# Side-chain substitutions in a minibinder against an OmpR family regulator

A tryptophan lies on one helix of the target, amid a site of alanines and leucines bordered by arginines. The target is a DNA-binding response regulator of the OmpR family from Paracoccaceae, possibly a single domain of it.

Target sequence: MWGSRSISPRSRRGSGLMCAGATAAGATEVGLGALRVDLAGRRVYGPGGEVRLTAREWAVLALLVAARGRVQSRAMLEDALYSFDEEIAGNAVEVYVSRLRGKLGADVIETRRGLGYLVR

Starting 65-residue minibinder: QPDENMDPVDFFMRMNRAIRDYRRRNPERARAAAAADNFDEDPDLAALIRRYQPRFVRVLERAAQ

This is the structural model for those sequences.
């Protein structure tokens, strides 16, 4: 049930607009479990279709994807959020990780206790 | 070319600095876009982000090789 309205025109039935450019040689799509992350479009697709993220949720996810396999400390994730706010709440990272888990799945983002977060 | 060889986290942080610099120069527009939590509300900010996104993608592609 994802947003079928969003991609149809450019993906004119196998014409390769999205597939050839996005997946073949220099794919802009990253797989995270059952999710497909479109880095160029800043969109995420799950089994039920597009999962809409706010700009702050995207910033957190994008940093974790950029660091894929490497733990990002709370301070690194806070830095991603400072591009939106001059102040951030002390628990802001935890809030956005929790929102992302609710939207994307509980297992997408791992917590490494005392160290931070990562995606695989 | 030099961008494509950067560590992806370093490139991401460079992009974030550009966004923060834009917000500092354009505080009223940036507050409106940030309050809406939607960069598309500010066409000039959206254009700035569009300049970085293809480069970010290429940096990520290189790092995955």
């Amino acid at each position: 049930m994802w947003g079928s309205r969003s991609i149809s025109p450019r993906s004119r039935r196998g014409s390769g607009l999205m597939c050839a450019g996005a997946t073949a040689a220099g794919a802009t799509e990253v797989g995270l479990g059952a999710l497909r992350v479109d880095l160029a479009g800043r969109r995420v697709y799950g089994p039920g279709g597009e999962v809409r993220l706010t700009a702050r949720e995207w910033a957190v996810l994008a940093l974790l994807v950029a660091a894929r396999g490497r733990v990002q400390s709370r301070a690194m994730l806070e830095d991603a959020l400072y591009s939106f706010d001059e102040e951030i709440a002390g628990n802001a990272v935890e809030v956005y990780v929790s929102r992302l888990r609710g939207k994307l799945g509980a297992d997408v983002i791992e917590t490494r206790r005392g160290l931070g977060y990562l995606v695989r | 070319q030099p961008d494509e060889n950067m560590d992806p986290v370093d490139f991401f942080m460079r992009m974030n600095r550009a966004i923060r610099d834009y917000r500092r120069r354009n505080p009223e527009r940036a507050r409106a876009a940030a309050a809406a939590d939607n960069f598309d509300e500010d066409p000039d900010l959206a254009a700035l982000i569009r300049r970085y996104q293809p480069r970010f993608v290429r940096v990520l592609e290189r790092a995955a090789q």

All structures and binding outcomes described here are predicted, not measured.

Binder helix 1 initially lies against target Ala62, Leu63 and Ala66 and reaches target Ser83. The loop after binder helix 2 meets target Arg42 and Thr54 to Arg56, while binder helix 3 covers target Leu39 and Ala40. Every substitution is in the binder. Each variant is compared with the parent sequence, the best design up to that point, and replaces it only if predicted to bind better.

## The binder loop and its flanking helices

Following p.Phe12Trp, p.Asp37Glu and p.Leu60Phe, the complex is predicted to be far less stable, and the parent sequence is kept. In the parent, binder Asp37 hydrogen-bonds to target Thr54 and the backbone of Ala55 and Arg56, and pairs with the Arg56 charge. Binder Phe12 and Leu60 rest on aliphatic surfaces. All three replacements are larger and may fit poorly, but the variant has no reliable placement from which to judge.

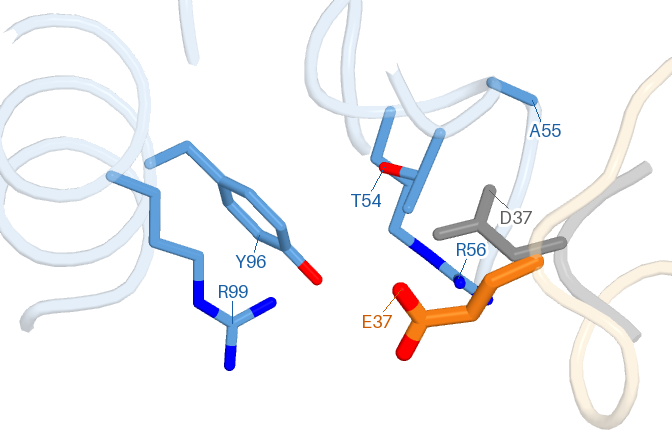
Binder p.Asp37Glu beside target Thr54, Ala55 and Arg56, with the old side chain gray, the new one orange and target residues blue. Here and below, any dashes link polar atoms that lie close in one sampled model; the discussion ignores those that don't recur across predictions.

For p.Asp7Ala, p.Arg23Ala and p.Ala34Pro, the prediction is much weaker affinity, and the variant is dropped. Alanines cannot reproduce the salt bridge from binder Asp7 to target Arg70, or the hydrogen bonds from binder Arg23 to the target backbone at Ser83 and Phe84. Proline may also distort binder helix 2. No dependable binding geometry emerges to test these explanations.

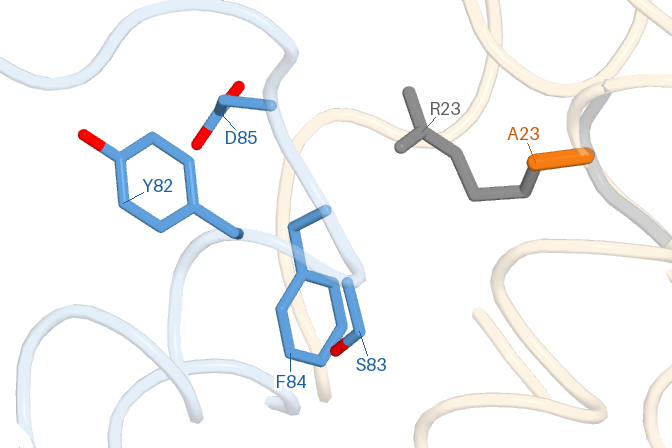
Binder p.Arg23Ala near target Tyr82 to Asp85, with the variant superimposed on the parent's pose.

The p.Gln53Glu and p.Phe56Leu substitutions reduce predicted affinity and are not retained. Binder Glu53 only grazes target Ala40 and Arg42, despite a charge complementary to the arginine, and Leu56 loses the phenylalanine's contact with target Ala66. The binder shifts, gaining contacts near its C-terminus while its Asp37 loses some hydrogen bonds to the target backbone. Changes in helix 3 thus appear to reach the loop.

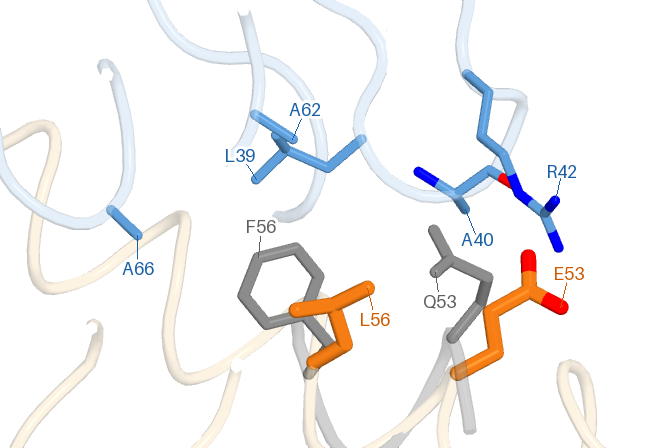
Binder p.Gln53Glu and p.Phe56Leu with target Leu39, Ala40, Arg42 and Ala66.

Following p.Phe39Leu and p.Phe56Pro, the modelled complex is far less stable, so the parent stands. Binder Phe39 originally sits against target Arg42, Ala55 and Phe84, and binder Phe56 against target Ala66. The variant cannot be placed with confidence. Proline lacks the amide hydrogen that a helix interior needs, making disruption of binder helix 3 a plausible cause.

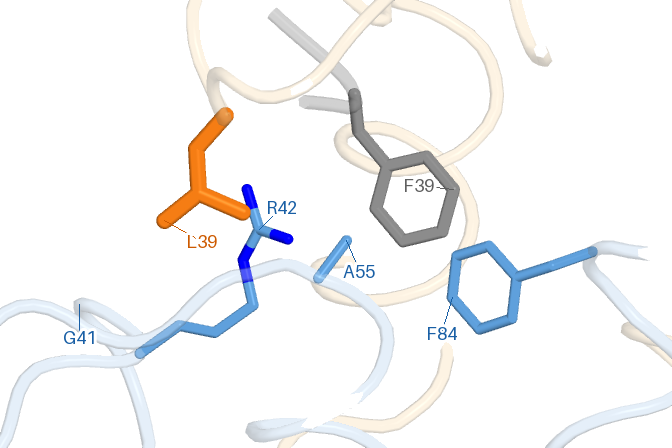
Binder p.Phe39Leu near target Arg42, Ala55 and Phe84, with the variant overlaid on the parent's pose.

As for p.Pro8Phe with p.Arg23Lys, the pair greatly weakens computed affinity and is discarded. Phenylalanine adds bulk where binder Pro8 meets target Ala66. Lysine keeps the charge of binder Arg23 but lacks the guanidinium group suited to bridging the target backbone at Ser83 and Phe84. Either change could matter, and the new contacts are unresolved.

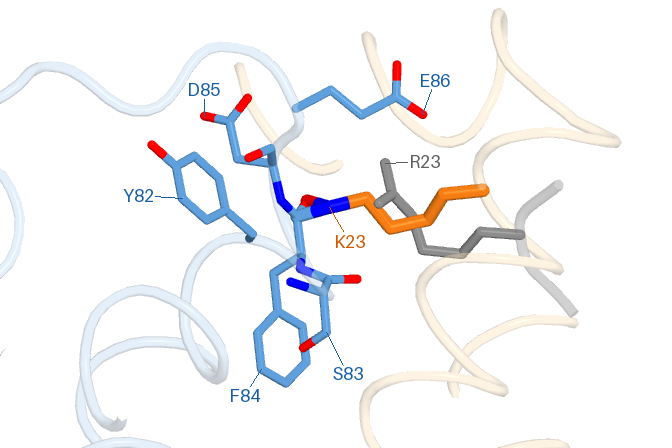
Binder p.Arg23Lys alongside target Tyr82 to Glu86.

The p.Met13Arg and p.Asp37Gly substitutions lower predicted affinity, leaving the parent in place. Binder Arg13 forms a salt bridge with target Asp79 but gives up methionine's packing against target Leu63 and Met76. Binder Gly37 keeps none of the aspartate's network, and Val9 loses contact with target Leu63 and Ala66. The new ion pair apparently does not offset these losses.

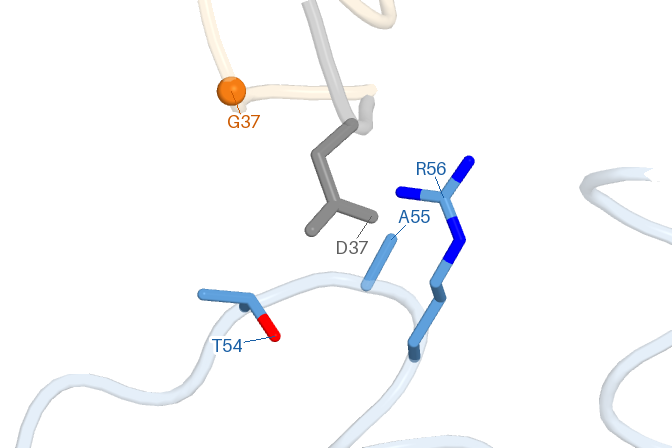
Binder p.Asp37Gly facing target Thr54, Ala55 and Arg56.

Following p.Phe39Tyr, p.Gln53Phe and p.Leu60Tyr, the complex is computed to be less stable, and none is carried forward. The binder moves on the surface. Its Tyr39 retains only target Phe84, its Tyr60 retains only target Leu39, and its Phe53 finds no lasting partner. Larger aromatic groups here give less packing, suggesting a mismatch in shape.

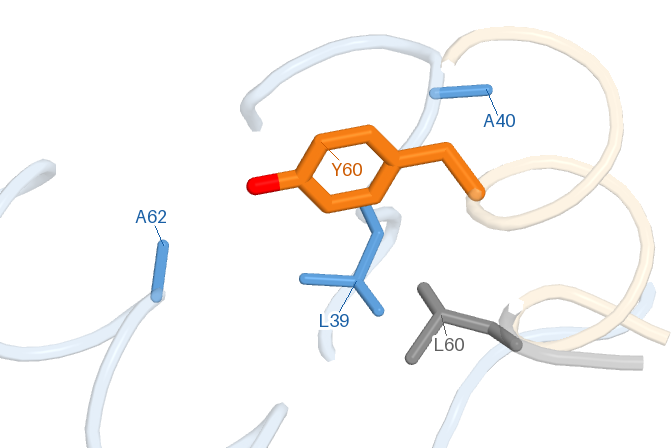
Binder p.Leu60Tyr near target Leu39, Ala40 and Ala62, with the parent binder overlaid on the new pose.

## The faces and edges of binder helices 1 and 3

For p.Asn16Leu and p.Gln53Met, the prediction is improved affinity, and this variant becomes the parent sequence. Binder Leu16 extends the asparagine's contact with target Ser83 to Ala80 and Phe84, and its backbone hydrogen-bonds to that serine. Binder Met53 exchanges target Arg42 for Leu39, Ala40 and Trp58. Better coverage of nonpolar surface probably outweighs losses that include the salt bridge from binder Arg20 to target Asp79, although neither substitution is tested alone.

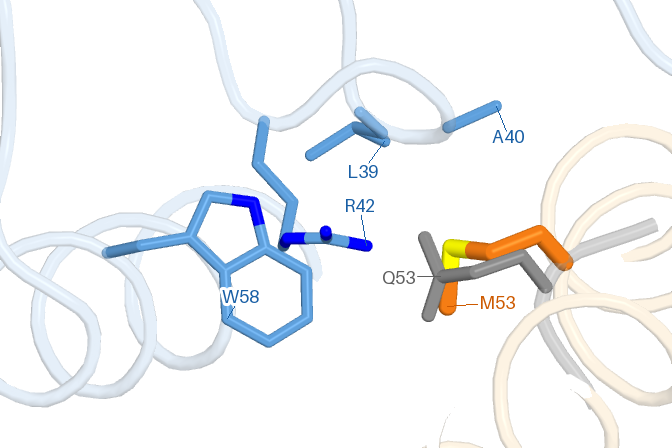
Binder p.Gln53Met among target Leu39, Ala40, Arg42 and Trp58.

The p.Phe12Leu and p.Ala64Ser substitutions are roughly neutral with respect to predicted affinity and are not adopted. Binder Leu12 still meets target Ala62 and Leu63, and trades Trp58 for Ala66. Binder position 64 has no persistent contact in either form. An aliphatic side chain therefore seems able to stand in for the ring at position 12.

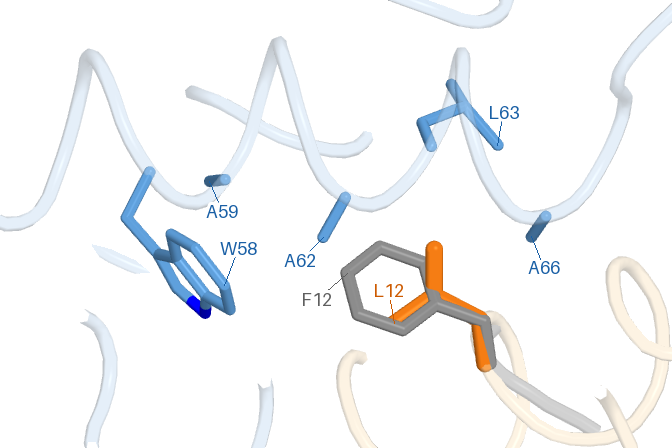
Binder p.Phe12Leu against target Trp58, Ala62, Leu63 and Ala66.

Following p.Val9Leu, p.Phe12Arg and p.Ala34Glu, the predicted complex is far less stable, and the parent is retained. There, binder Val9 touches target Ala66 and Ala67, binder Phe12 covers target Trp58, Ala62 and Leu63, and binder Ala34 is marginal. Burying an arginine on that nonpolar patch is a likely penalty, though the variant yields no trustworthy arrangement to confirm it.

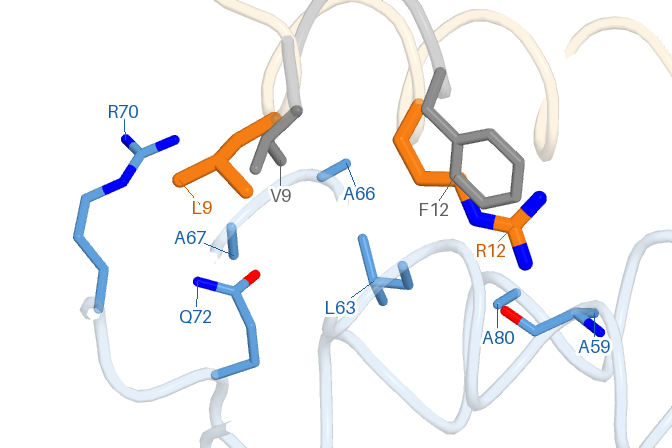
Binder p.Val9Leu and p.Phe12Arg near target Leu63, Ala66 and Ala67, with the variant superimposed on the parent's pose.

As for p.Asn38Asp with p.Glu61Arg, the pair improves computed affinity and enters the parent sequence. Binder Asp38 forms a salt bridge with target Arg42, where asparagine has no steady partner. Binder Arg61 hydrogen-bonds to the target backbone at Gly26 and Glu29, whereas glutamate only brushes target Ala22. Either polar addition may explain the gain, which comes despite reduced contact from binder Met13 and Leu16.

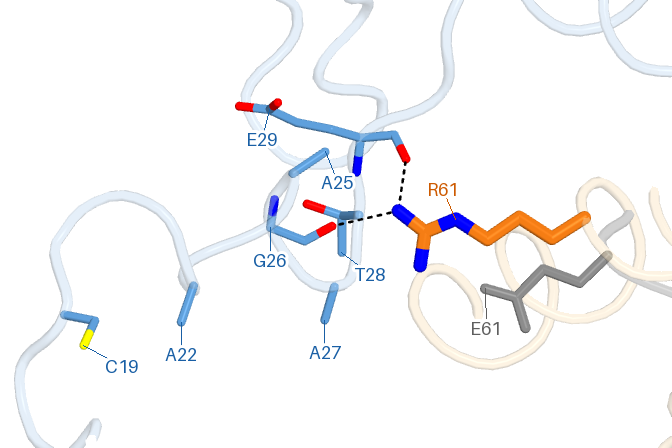
Binder p.Glu61Arg near target Ala22, Gly26, Thr28 and Glu29.

## The surface around target Arg42, Trp58 and Phe84

The p.Arg14Met, p.Phe39Pro and p.Asp44Glu substitutions are about neutral for modelled affinity, so the parent is unchanged. Binder Pro39 stays against target Arg42 and Ala55 but loses the ring's reach to Trp58 and Phe84. Binder positions 14 and 44 make no steady contact before or after. The aromatic ring appears dispensable, perhaps because proline compensates by stiffening the loop.

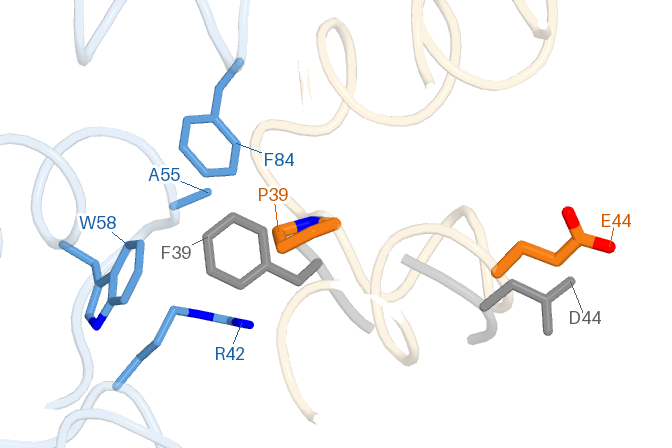
Binder p.Phe39Pro and p.Asp44Glu with target Arg42, Ala55, Trp58 and Phe84.

Following p.Ile19Glu and p.Ile49Val, the complex is predicted to be about equally stable, and neither is kept. Binder Glu19 loses the isoleucine's contact with target Phe84, while binder Val49 adds target Ala40 and Arg42 to the existing Trp58 contact. Gains and losses elsewhere in the interface may likewise cancel.

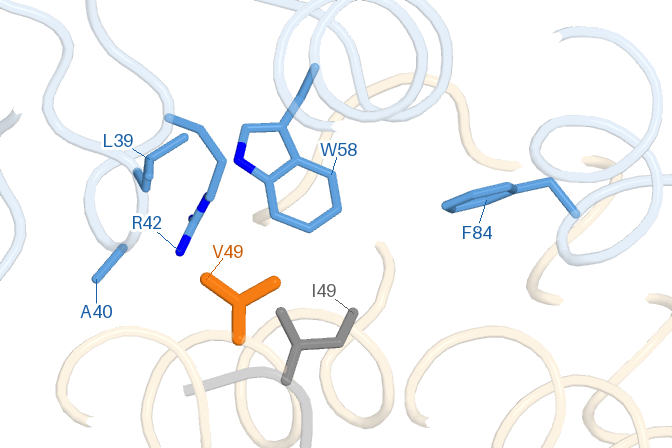
Binder p.Ile49Val beside target Ala40, Arg42 and Trp58.

For p.Tyr22Trp, p.Phe39Pro and p.Pro54Glu, the prediction is improved affinity, and all three pass into the parent sequence. Binder Pro39 gives up target Trp58 and Phe84, lies against Thr54 and Ala55, and hydrogen-bonds through its backbone to target Arg42. Binder Arg23 gains a salt bridge with target Glu86. Binder Trp22, like the tyrosine, has no steady contact, and Glu54 trades packing on target Thr28 for a glancing approach to Ala40. Because Pro39 also occurs in a neutral variant, it cannot take sole credit; removing proline from helix 3 may contribute.

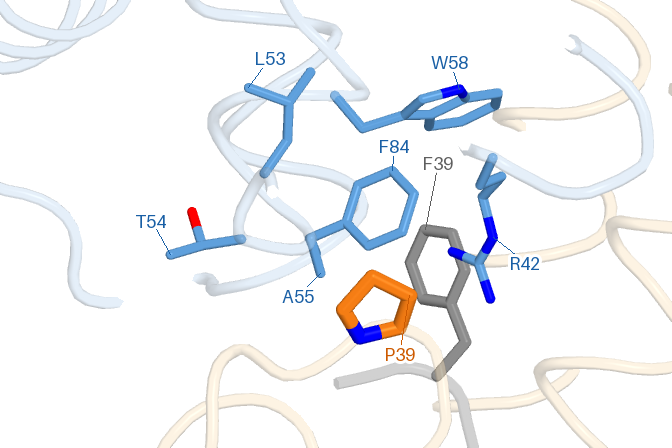
Binder p.Phe39Pro among target Arg42, Thr54, Ala55, Trp58 and Phe84.

The p.Arg20Asp and p.Met53Ile substitutions sharply reduce predicted affinity and are set aside. Binder Arg20 pairs with target Asp79 and hydrogen-bonds to Ser83 in this parent; Asp20 does neither and may be repelled by the target carboxylate. Binder Ile53 retains the methionine's partners and adds target Thr28. Since binder Met13 and Ile19 also lose packing, helix 1 is the likelier source of the decline.

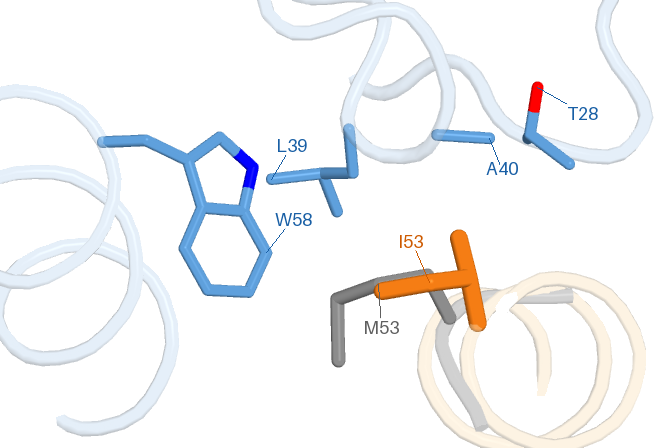
Binder p.Met53Ile with target Thr28, Leu39, Ala40 and Trp58.

Following p.Leu16Phe, p.Ala46Ser and p.Glu54Leu, the modelled complex is far less stable, and the parent stands. Binder Phe16 keeps the leucine's contacts with target Ala80 and Ser83, binder Ser46 gains a hydrogen bond to target Arg42, and binder Leu54 settles against target Ala40. Elsewhere, binder Val9 loses target Ala66 and binder Met15 loses target Trp58. These modest changes do not explain so large a drop.

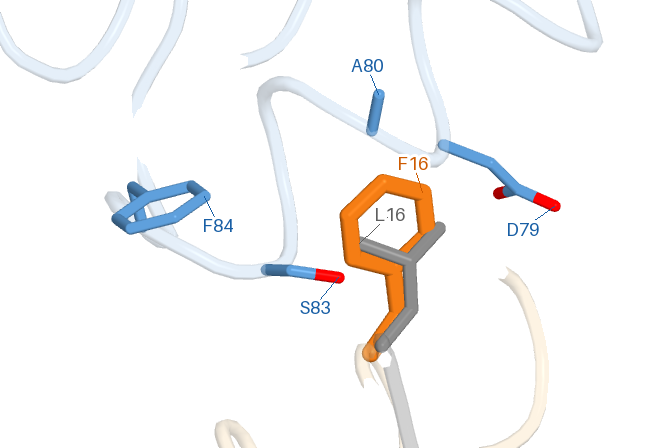
Binder p.Leu16Phe near target Asp79, Ala80, Ser83 and Phe84.

## The interface as a whole

The best design carries p.Asn16Leu, p.Tyr22Trp, p.Asn38Asp, p.Phe39Pro, p.Gln53Met, p.Pro54Glu and p.Glu61Arg. It is predicted to bind far better than the starting design, with a confidently modelled interface.

Final sequence: QPDENMDPVDFFMRMLRAIRDWRRRNPERARAAAAADDPDEDPDLAALIRRYMERFVRVLRRAAQ

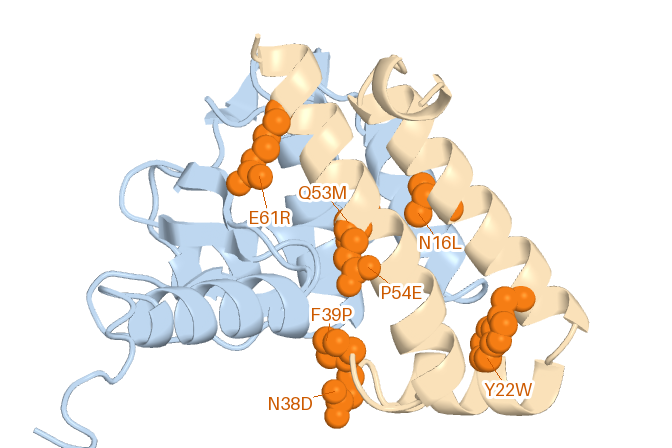
The final complex, with the target pale blue, the binder pale orange and side chains that differ from the start shown as orange spheres.

The predictions favor a nonpolar center built from side chains of moderate size. Binder position 12 accepts phenylalanine or leucine against target Ala62 and Leu63, beside binder Val9 and Met13. Binder Leu16 and Met53 are favored as a pair, the first on target Ala80 and Ser83, the second on target Leu39, Ala40 and Trp58.

Around this center, they favor specific polar partners: binder Asp37 at target Thr54 to Arg56, binder Arg20 at target Asp79, binder Arg23 at target Glu86 and the nearby backbone, and binder Asp7 at target Arg70. Binder loop position 39 accommodates phenylalanine or proline. Binder Asp38 and Arg61 are favored together, although their contacts do not persist in the final model.

The changes to avoid, all inferred from variants with several substitutions, are arginine at binder position 12 or 13, an acid at 20, replacement of Arg23 or Asp37, new prolines within helices, and bulkier aromatic groups at 8, 12, 16, 53 or 60.